# Shaping a nanobody against a putative quinol monooxygenase

The target is a putative quinol monooxygenase from Alphaproteobacteria.

Target sequence: MTQRDQLTAAEIRLIAIVQAKPGHEEAVADILKGAVELSRNEEGCLEYSLHRDREAAGRFVFIECWANADALAAHEQTAHFLHLGELLPQHIDGAVDILKLQSLY

Starting nanobody, numbered sequentially along the chain: QVQLQESGGGLVMTGGSLRLSCAVSGRTPGLYQMAWFRQAPGKEREFVSGMYLYSPKTYSADSVKDRFTISRDKTKNTVYLQMNSLKPEDTAVYYCAAGGLFRTASRDSPESYGYWGQGTQVTVSS

The two are predicted to dock like this:
């Protein structure tokens, strides 16, 4: 096992940013809310919360933490995750941007 | 599996025009983004133009934004790159690329696209 393998076993912190099309803000909110409880119940889910930007009602942010890369990979194969991929395209602008984060403190 | 096939490349004089086509076939669940990239000899593959399949919005690299236009014919499941006012520096192999809804790199990065065509050569002579 290399030092790189040890680093990839660390917790995975990320945010996911979703931008609704004008007039689709509430549809997007409802779609995203549908994934929250199921995701929180997954093995290896340490944090999964949905937020709306106070200054831009159509911008939504997931704040997530997963125990390791395997937990995140499993999440991406769940029915509720794949369901987001089916519903969101018609209601959002651009892609869903994923920022994987390294904690500095 | 998604398959991408480019066509329309060739030799053209400076100032000329070409239209590239990218035929999209196969099963496409989750396909969301399309882009053109190009690679000149000895250089890195670079972003040219892109679009989202559920939006009329398009974007292009600054070097081509007034000359190249990406578009889509939904009925033919085909993406195009209209290239006008061609210059010798546009000489490259042009690649069609496709990606999904979730993006961990910028839309300008090859890493954002999981499916690629074989490429078509465009040569612009003086």
């Amino acid at each position: 096992m290399t030092q790189r393998d040890q680093l990839t076993a660390a917790e995975i912190r990320l945010i996911a940013i979703v931008q609704a099309k004008p007039g689709h803000e509430e549809a997007v909110a409802d779609i995203l809310k549908g994934a929250v409880e199921l995701s929180r119940n997954e093995e290896g889910c340490l944090e999964y919360s949905l937020h709306r930007d106070r200054e831009a009602a159509g911008r939504f942010v997931f704040i997530e933490c997963w125990a390791n890369a395997d937990a995140l990979a499993a999440h991406e194969q769940t029915a509720h995750f794949l369901h987001l991929g089916e519903l969101l395209p018609q209601h959002i602008d651009g892609a869903v941007d994923i920022l994987k984060l390294q904690s500095l403190y | 599996q998604v398959q991408l096939q480019e066509s329309g490349g060739g030799l053209v004089m400076t100032g000329g025009s070409l239209r590239l086509s990218c035929a999209v076939s196969g099963r496409t669940p989750g396909l969301y983004q399309m882009a053109w990239f190009r690679q000149a000899p000895g250089k890195e593959r670079e972003f040219v133009s892109g679009m989202y399949l559920y939006s009329p919005k398009t974007y292009s690299a600054d070097s081509v934004k007034d000359r190249f236009t990406i578009s889509r014919d939904k009925t033919k499941n085909t993406v195009y790159l209209q290239m006008n006012s061609l210059k010798p520096e546009d000489t490259a192999v042009y690649y069609c690329a496709a990606g999904g809804l979730f993006r961990t790199a910028s839309r300008d990065s090859p890493e954002s696209y999981g499916y690629w065509g074989q490429g078509t050569q465009v040569t612009v002579s003086s």

All structures here, and all verdicts on whether a mutation helps, harms or spares binding, come from computation rather than measurement.

## Tyr54Val + Phe102Ala

What happens when aromatic side chains in the nanobody's CDR2 and CDR3 loops shrink?

Prediction: This candidate is expected to be a far weaker binder than the starting design, which remains the parent sequence. Originally, binder Tyr54 rests against target Pro89 and Gln90, while binder Phe102 covers the hydrophobic target residues Phe81, Val96 and Ile98. The candidate has no reliable docking position. Alanine is probably too small to cover that patch, though either mutation could contribute.

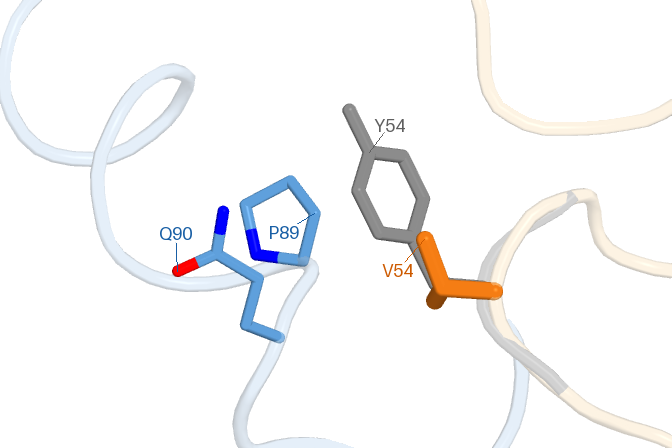
Tyr54Val near target Pro89 and Gln90, laid onto the parent's pose, with the old side chain gray, the new one orange and target residues blue. Dashes in these pictures mark polar contacts in a single prediction; the text counts only contacts that most of the models share.

## Tyr32Phe + Gln33Glu + Tyr54Pro

How does the nanobody respond to changes in both CDR1 and CDR2?

Prediction: These mutations are predicted to boost binding, and they form the new parent sequence. Without its hydroxyl, binder Phe32 gives up a hydrogen bond to the backbone of target Gly94 and packing on Gly94 and Ala95, but still touches Pro89. Where binder Gln33 only grazed target Ala95, Glu33 packs against it and hydrogen-bonds to its backbone. Binder Pro54 keeps target Pro89 and releases Gln90.

The unchanged binder Tyr52 gains packing on target Pro89 and Ile92 and a hydrogen bond to the Pro89 backbone, while binder Leu101 stops packing on target Val96. The loops seem to settle more favorably, but no single mutation can take the credit.

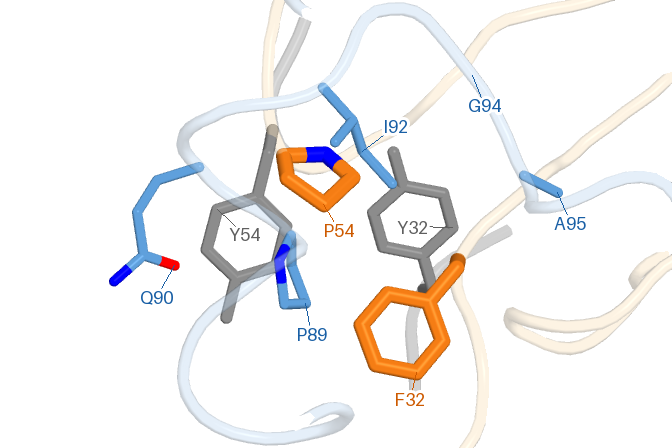
Tyr32Phe and Tyr54Pro with target Pro89, Gln90, Ile92, Gly94 and Ala95.

## Tyr52Leu + Ser55Asp + Lys57Arg

What follows from leucine, aspartate and arginine in CDR2?

Prediction: The candidate scores far below the parent sequence and is dropped. Binder Asp55 and Arg57 turn glancing contacts into salt bridges with target Lys21 and Asp93, respectively. Binder Leu52, however, makes no lasting contact, whereas tyrosine lay against target Pro89, Ile92 and Gly94. Salt bridges must compete with water, and here they may not repay the loss of the ring.

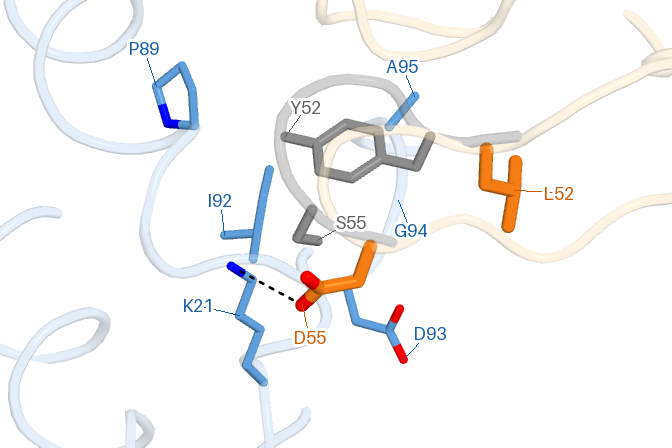
Tyr52Leu and Ser55Asp beside target Lys21, Pro89 and Ile92 through Ala95.

## Pro29Arg + Gly114Ala

What is the effect of replacing a CDR1 proline and a CDR3 glycine?

Prediction: Expected binding is about the same, so the parent sequence stays. Neither binder position holds a stable contact with the target before or after, which probably explains the tolerance. Elsewhere, binder Ser55 gains packing on target Lys21 and binder Tyr52 loses it on target Pro89.

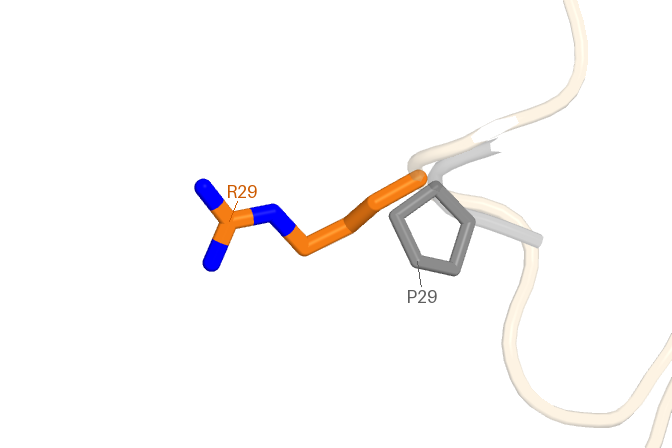
Pro29Arg, with no target residue near enough to draw.

## Leu101Phe + Arg103Trp

How does CDR3 fare with added aromatic rings?

Prediction: This is a much poorer predicted binder, and it is not kept. In the parent sequence, binder Leu101 and Arg103 both form backbone hydrogen bonds with target Val96, and Arg103 continues the pairing to Ile98 in a target strand. Arg103 also makes a salt bridge with target Asp97. No dependable complex emerges for the candidate. Tryptophan cannot supply the charge, and the added bulk may disturb the backbone pairing.

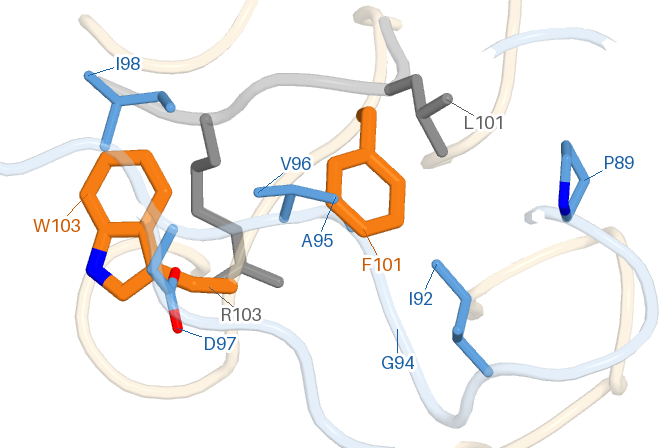
Leu101Phe + Arg103Trp laid onto the parent's pose, near target Pro89, Ile92 and Gly94 through Ile98.

## Pro54Val + Gly100Val + Phe102Asp

What do valines in CDR2 and CDR3 do alongside a new aspartate?

Prediction: The set is predicted to diminish binding sharply and is discarded. Its placement on the target is uncertain. Binder Pro54 had packed on target Pro89, and binder Gly100 had brushed target Ala95. Aspartate at binder position 102 would face the nonpolar target Phe81, Val96 and Ile98, a costly setting for a charge, although the valines may share the blame.

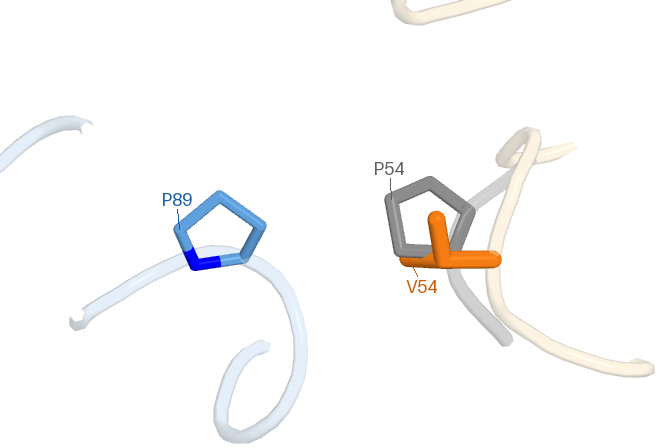
Pro54Val beside target Pro89, laid onto the parent's pose.

## Pro29Arg + Arg107Pro + Gly114Ala

What if a CDR3 proline joins the earlier pair at binder positions 29 and 114?

Prediction: The candidate scores roughly level with the parent sequence, which is retained. None of these binder positions engages the target consistently, with either the old or the new residue. Small gains and losses appear elsewhere: binder Arg103 adds packing on target Asp97, while binder Tyr59 loses a hydrogen bond to the backbone of target Asp93.

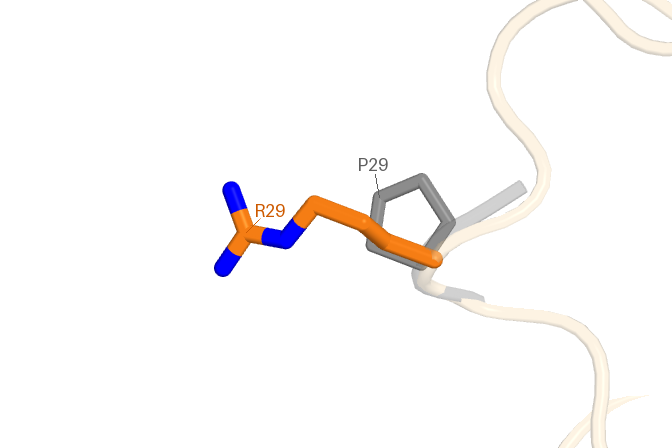
Pro29Arg in this candidate, with no target residue within drawing range.

## Pro54Tyr + Arg107Pro + Asp108Gly

What comes of restoring tyrosine at binder position 54 while altering CDR3?

Prediction: The result is expected to be a much weaker binder and is set aside. Binder Tyr54 still packs on target Pro89, and its backbone gains a hydrogen bond to target Lys21. Yet binder Glu33 and Tyr52 lose their hydrogen bonds to the backbones of target Ala95 and Pro89. Binder positions 107 and 108 stay clear of the target. Since Arg107Pro was tolerated earlier, the tyrosine or a change in loop shape from Gly108 is the likelier cause.

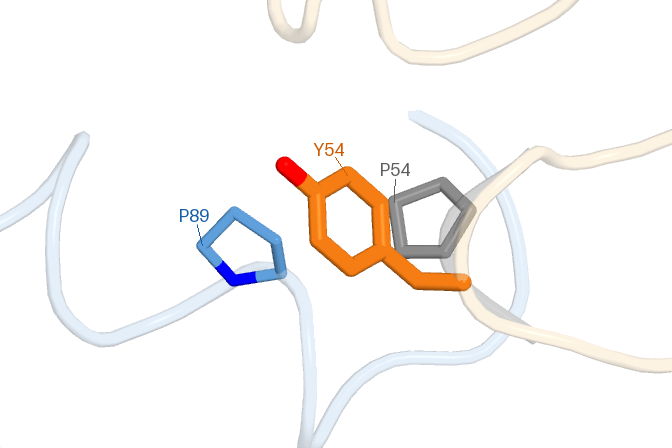
Pro54Tyr next to target Pro89.

## Tyr52His + Arg103Leu

How do histidine in CDR2 and leucine in CDR3 compare with the parent sequence?

Prediction: This candidate is predicted to bind far more weakly, so neither mutation is kept. It finds no convincing orientation. Histidine offers a smaller, more polar ring where binder Tyr52 met target Pro89, Ile92 and Gly94, and leucine cannot reproduce the salt bridge from binder Arg103 to target Asp97. Either loss could matter.

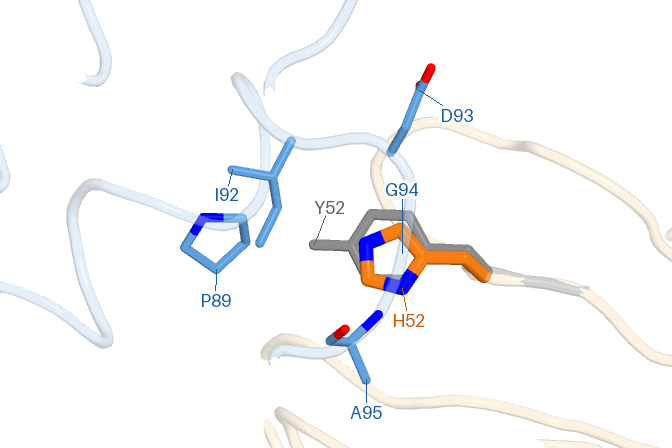
Tyr52His laid onto the parent's pose, beside target Pro89 and Ile92 through Ala95.

## Tyr52Asp + Leu101Phe

What happens when CDR2 gives up a ring and CDR3 gains one?

Prediction: The pair scores well below the parent sequence, which stands. Binder Phe101 keeps the backbone hydrogen bond to target Val96 and extends its packing from Pro89 to Gly85, Leu88, Ile92 and Val96. But binder Asp52 has no sustained contact, the nanobody shifts, and binder Glu33 and Pro54 lose their hold on target Ala95 and Pro89. Broader packing at one position apparently cannot offset these losses.

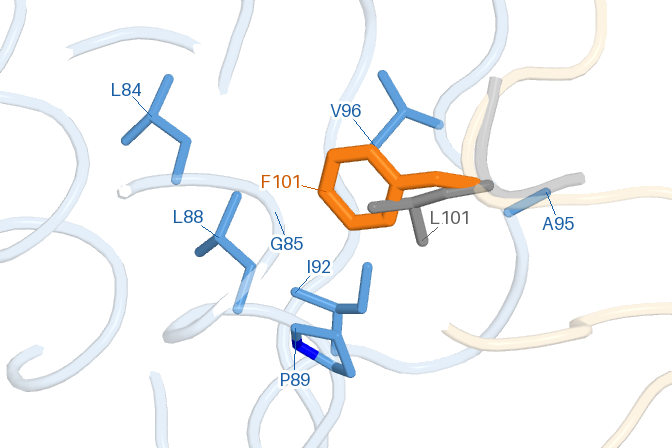
Leu101Phe among target Leu84, Gly85, Leu88, Pro89, Ile92, Ala95 and Val96.

## Ser55Asp + Leu101Lys

What does an acid in CDR2 plus a base in CDR3 bring?

Prediction: These mutations are predicted to diminish binding greatly and are not adopted. The complex cannot be placed with confidence. Binder Ser55 had only skimmed target Lys21, Ile92 and Asp93, whereas binder Leu101 had packed on target Pro89. Lysine may suit that nonpolar spot badly, but Ser55Asp also appeared in an earlier losing candidate and cannot be cleared.

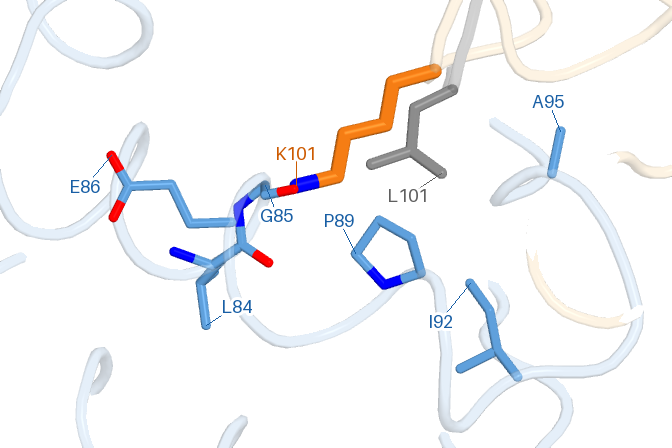
Leu101Lys laid onto the parent's pose, near target Leu84, Gly85, Glu86, Pro89, Ile92 and Ala95.

## Ser55Thr + Phe102Arg

How does the nanobody do with threonine in CDR2 and arginine in CDR3?

Prediction: It becomes a far poorer predicted binder, leaving the parent sequence in place. Binder Thr55, like serine, touches the target only lightly. Binder Arg102 still packs on target Phe81 and Ile98 and reaches Glu76 for a salt bridge, but loses Val96. The patch seems to prefer a hydrophobic ring even when a new charge finds a partner.

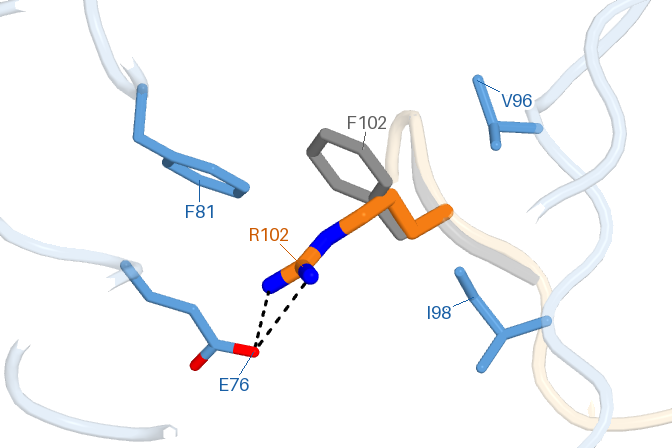
Phe102Arg with target Glu76, Phe81, Val96 and Ile98.

## Tyr52His + Gly100Leu + Arg103Val

What if histidine at binder position 52 comes with branched side chains in CDR3?

Prediction: Much weaker binding is expected, and the candidate is rejected. No trustworthy binding mode appears. The binder again gives up the Tyr52 side chain and the charge that paired with target Asp97. Leucine may also crowd the space near target Ala95 that binder Gly100 left open.

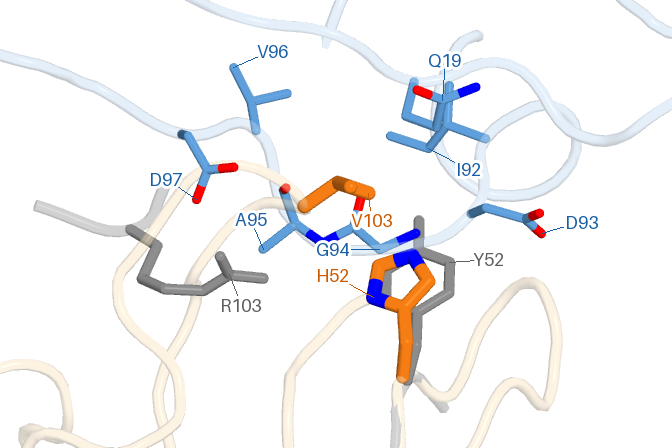
Arg103Val and Tyr52His laid onto the parent's pose, near target Gln19 and Ile92 through Asp97.

## Tyr52Phe + Leu101Gly

What results from removing a hydroxyl in CDR2 and a whole side chain in CDR3?

Prediction: The candidate is predicted to bind much more weakly and goes no further. Its docking is unresolved. Binder Phe52 retains a ring but lacks the hydroxyl for bonding to the backbone of target Pro89. Binder Gly101 has no side chain to pack on that proline and may loosen the segment paired with target Val96. This candidate cannot separate those effects.

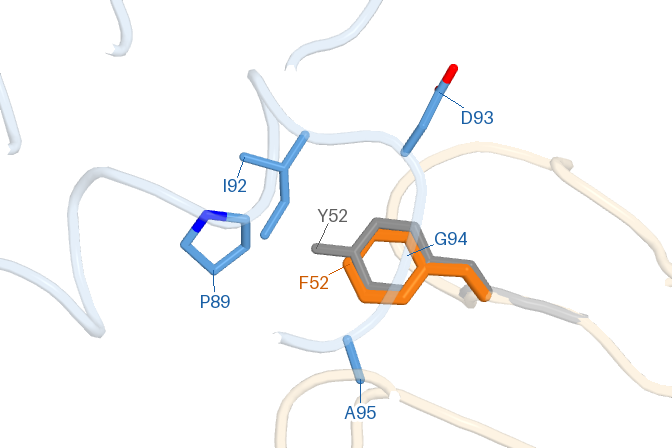
Tyr52Phe laid onto the parent's pose, with target Pro89 and Ile92 through Ala95.

## Ser55Thr + Phe102Arg + Asp108Val

What does Asp108Val do to the earlier threonine and arginine pair?

Prediction: This version also scores far below the parent sequence and is dropped. Binder Asp108 had no regular contact with the target, and with valine there the complex has no credible arrangement. Removing binder Phe102 from target Phe81, Val96 and Ile98 remains a plausible cause of the poor result.

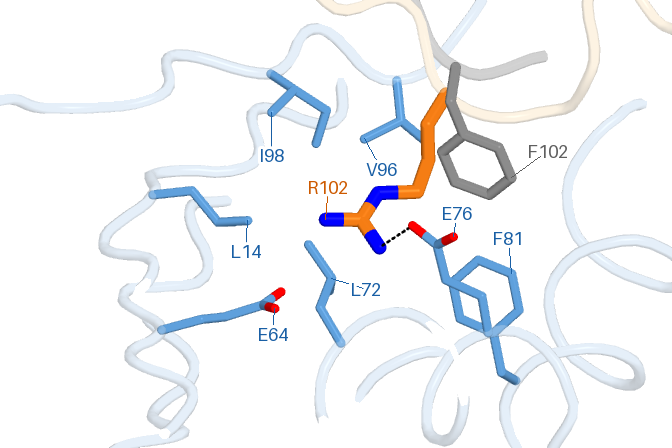
Phe102Arg amid target Leu14, Glu64, Leu72, Glu76, Phe81, Val96 and Ile98.

## Tyr52Trp + Thr104Asn

How does a larger ring in CDR2 fare with asparagine in CDR3?

Prediction: Binding is predicted to be essentially unchanged, and the parent sequence is kept. Binder Trp52 spreads over target Pro89 and Ile92 through Ala95, hydrogen-bonding to the backbone of Ile92 instead of Pro89. Meanwhile, binder Asn104 only grazes target Ile98, where threonine had packed, and binder Glu33 loses target Ala95. Gains and losses may cancel, but position 52 evidently accommodates another large aromatic.

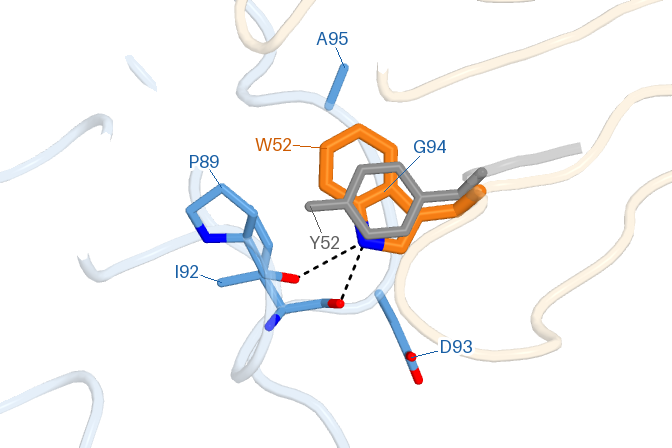
Tyr52Trp against target Pro89 and Ile92 through Ala95.

## Ser55Met + Lys57Met + Arg103Ser

What about methionines in CDR2 with serine in CDR3?

Prediction: The combination is expected to be a far weaker binder and is not carried forward. It yields no well-defined complex. Binder Ser55 and Lys57 had sat loosely by target Asp93, whereas binder Arg103 had packed on target Ala95 and paired with Asp97. Losing the arginine is the likeliest explanation, though the methionines also remove polar groups near an acid.

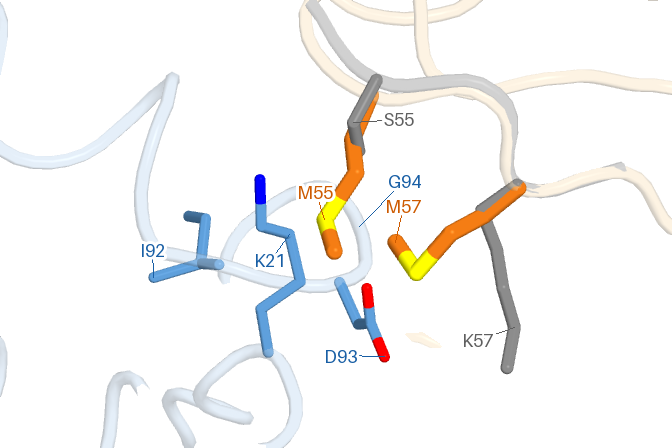
Ser55Met and Lys57Met laid onto the parent's pose, near target Lys21, Ile92, Asp93 and Gly94.

## Leu31Ile + Tyr52Phe

What happens when phenylalanine at binder position 52 is paired with isoleucine in CDR1?

Prediction: The candidate is predicted to bind more tightly and becomes the parent sequence. Binder position 31 has no persistent target contact with either residue. Binder Phe52 leaves target Pro89, giving up the hydrogen bond, and lies along Ile92, Asp93, Gly94 and Ala95. The backbone of binder Pro54 now hydrogen-bonds to target Lys21, while binder Ser55 hydrogen-bonds to target Asp93 and binder Lys57 packs on it. Binder Glu33 loses its hydrogen bond to target Ala95.

CDR2 appears to fit more closely, although an indirect contribution from Ile31 is possible. In hindsight, Leu101Gly was probably the harmful partner when Tyr52Phe appeared earlier.

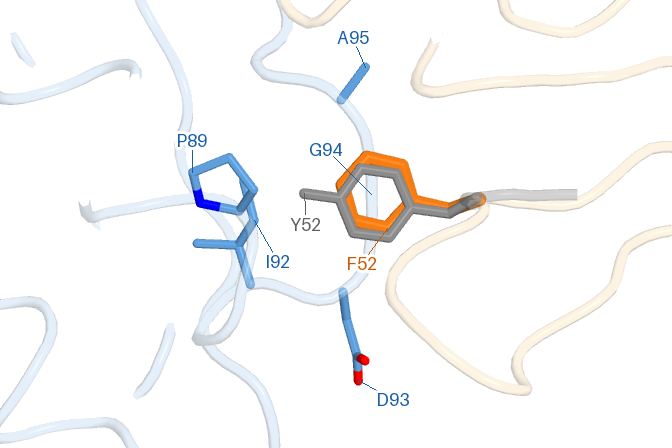
Tyr52Phe beside target Pro89 and Ile92 through Ala95.

## What the target wants from a binder

The best design overall carries Leu31Ile + Tyr32Phe + Gln33Glu + Tyr52Phe + Tyr54Pro. It is a far better predicted binder than the start, with moderate confidence in its modelled interface.

Final sequence: QVQLQESGGGLVMTGGSLRLSCAVSGRTPGIFEMAWFRQAPGKEREFVSGMFLPSPKTYSADSVKDRFTISRDKTKNTVYLQMNSLKPEDTAVYYCAAGGLFRTASRDSPESYGYWGQGTQVTVSS

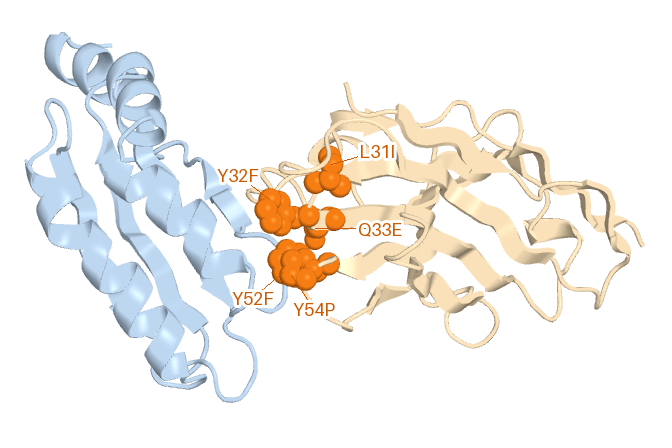
The final complex, with the target pale blue, the binder pale orange and side chains that differ from the start as orange spheres.

The predictions favor a CDR3 that pairs its backbone with target Val96 and Ile98. Along it, they favor binder Leu101 against target Gly85 and Pro89, hydrophobic Phe102 over target Phe81, Val96 and Ile98, and positive Arg103 opposite target Asp97. Binder Thr104 adds packing on target Ile98.

Along the target loop from Ile92 to Ala95, they favor a sizeable aromatic at binder position 52, with phenylalanine in the best design. Binder Phe32 and Pro54 meet target Pro89, binder Glu33 meets target Ala95, and polar Ser55 and positive Lys57 on the binder engage target Asp93. Binder positions 29, 107 and 114 tolerated the changes tried.

Because every mutation came with others, the cautions are inferences. The predictions argue against shrinking or charging binder positions 101 and 102, replacing Arg103, putting leucine, histidine or aspartate at position 52, and trading hydrophobic packing for a new salt bridge.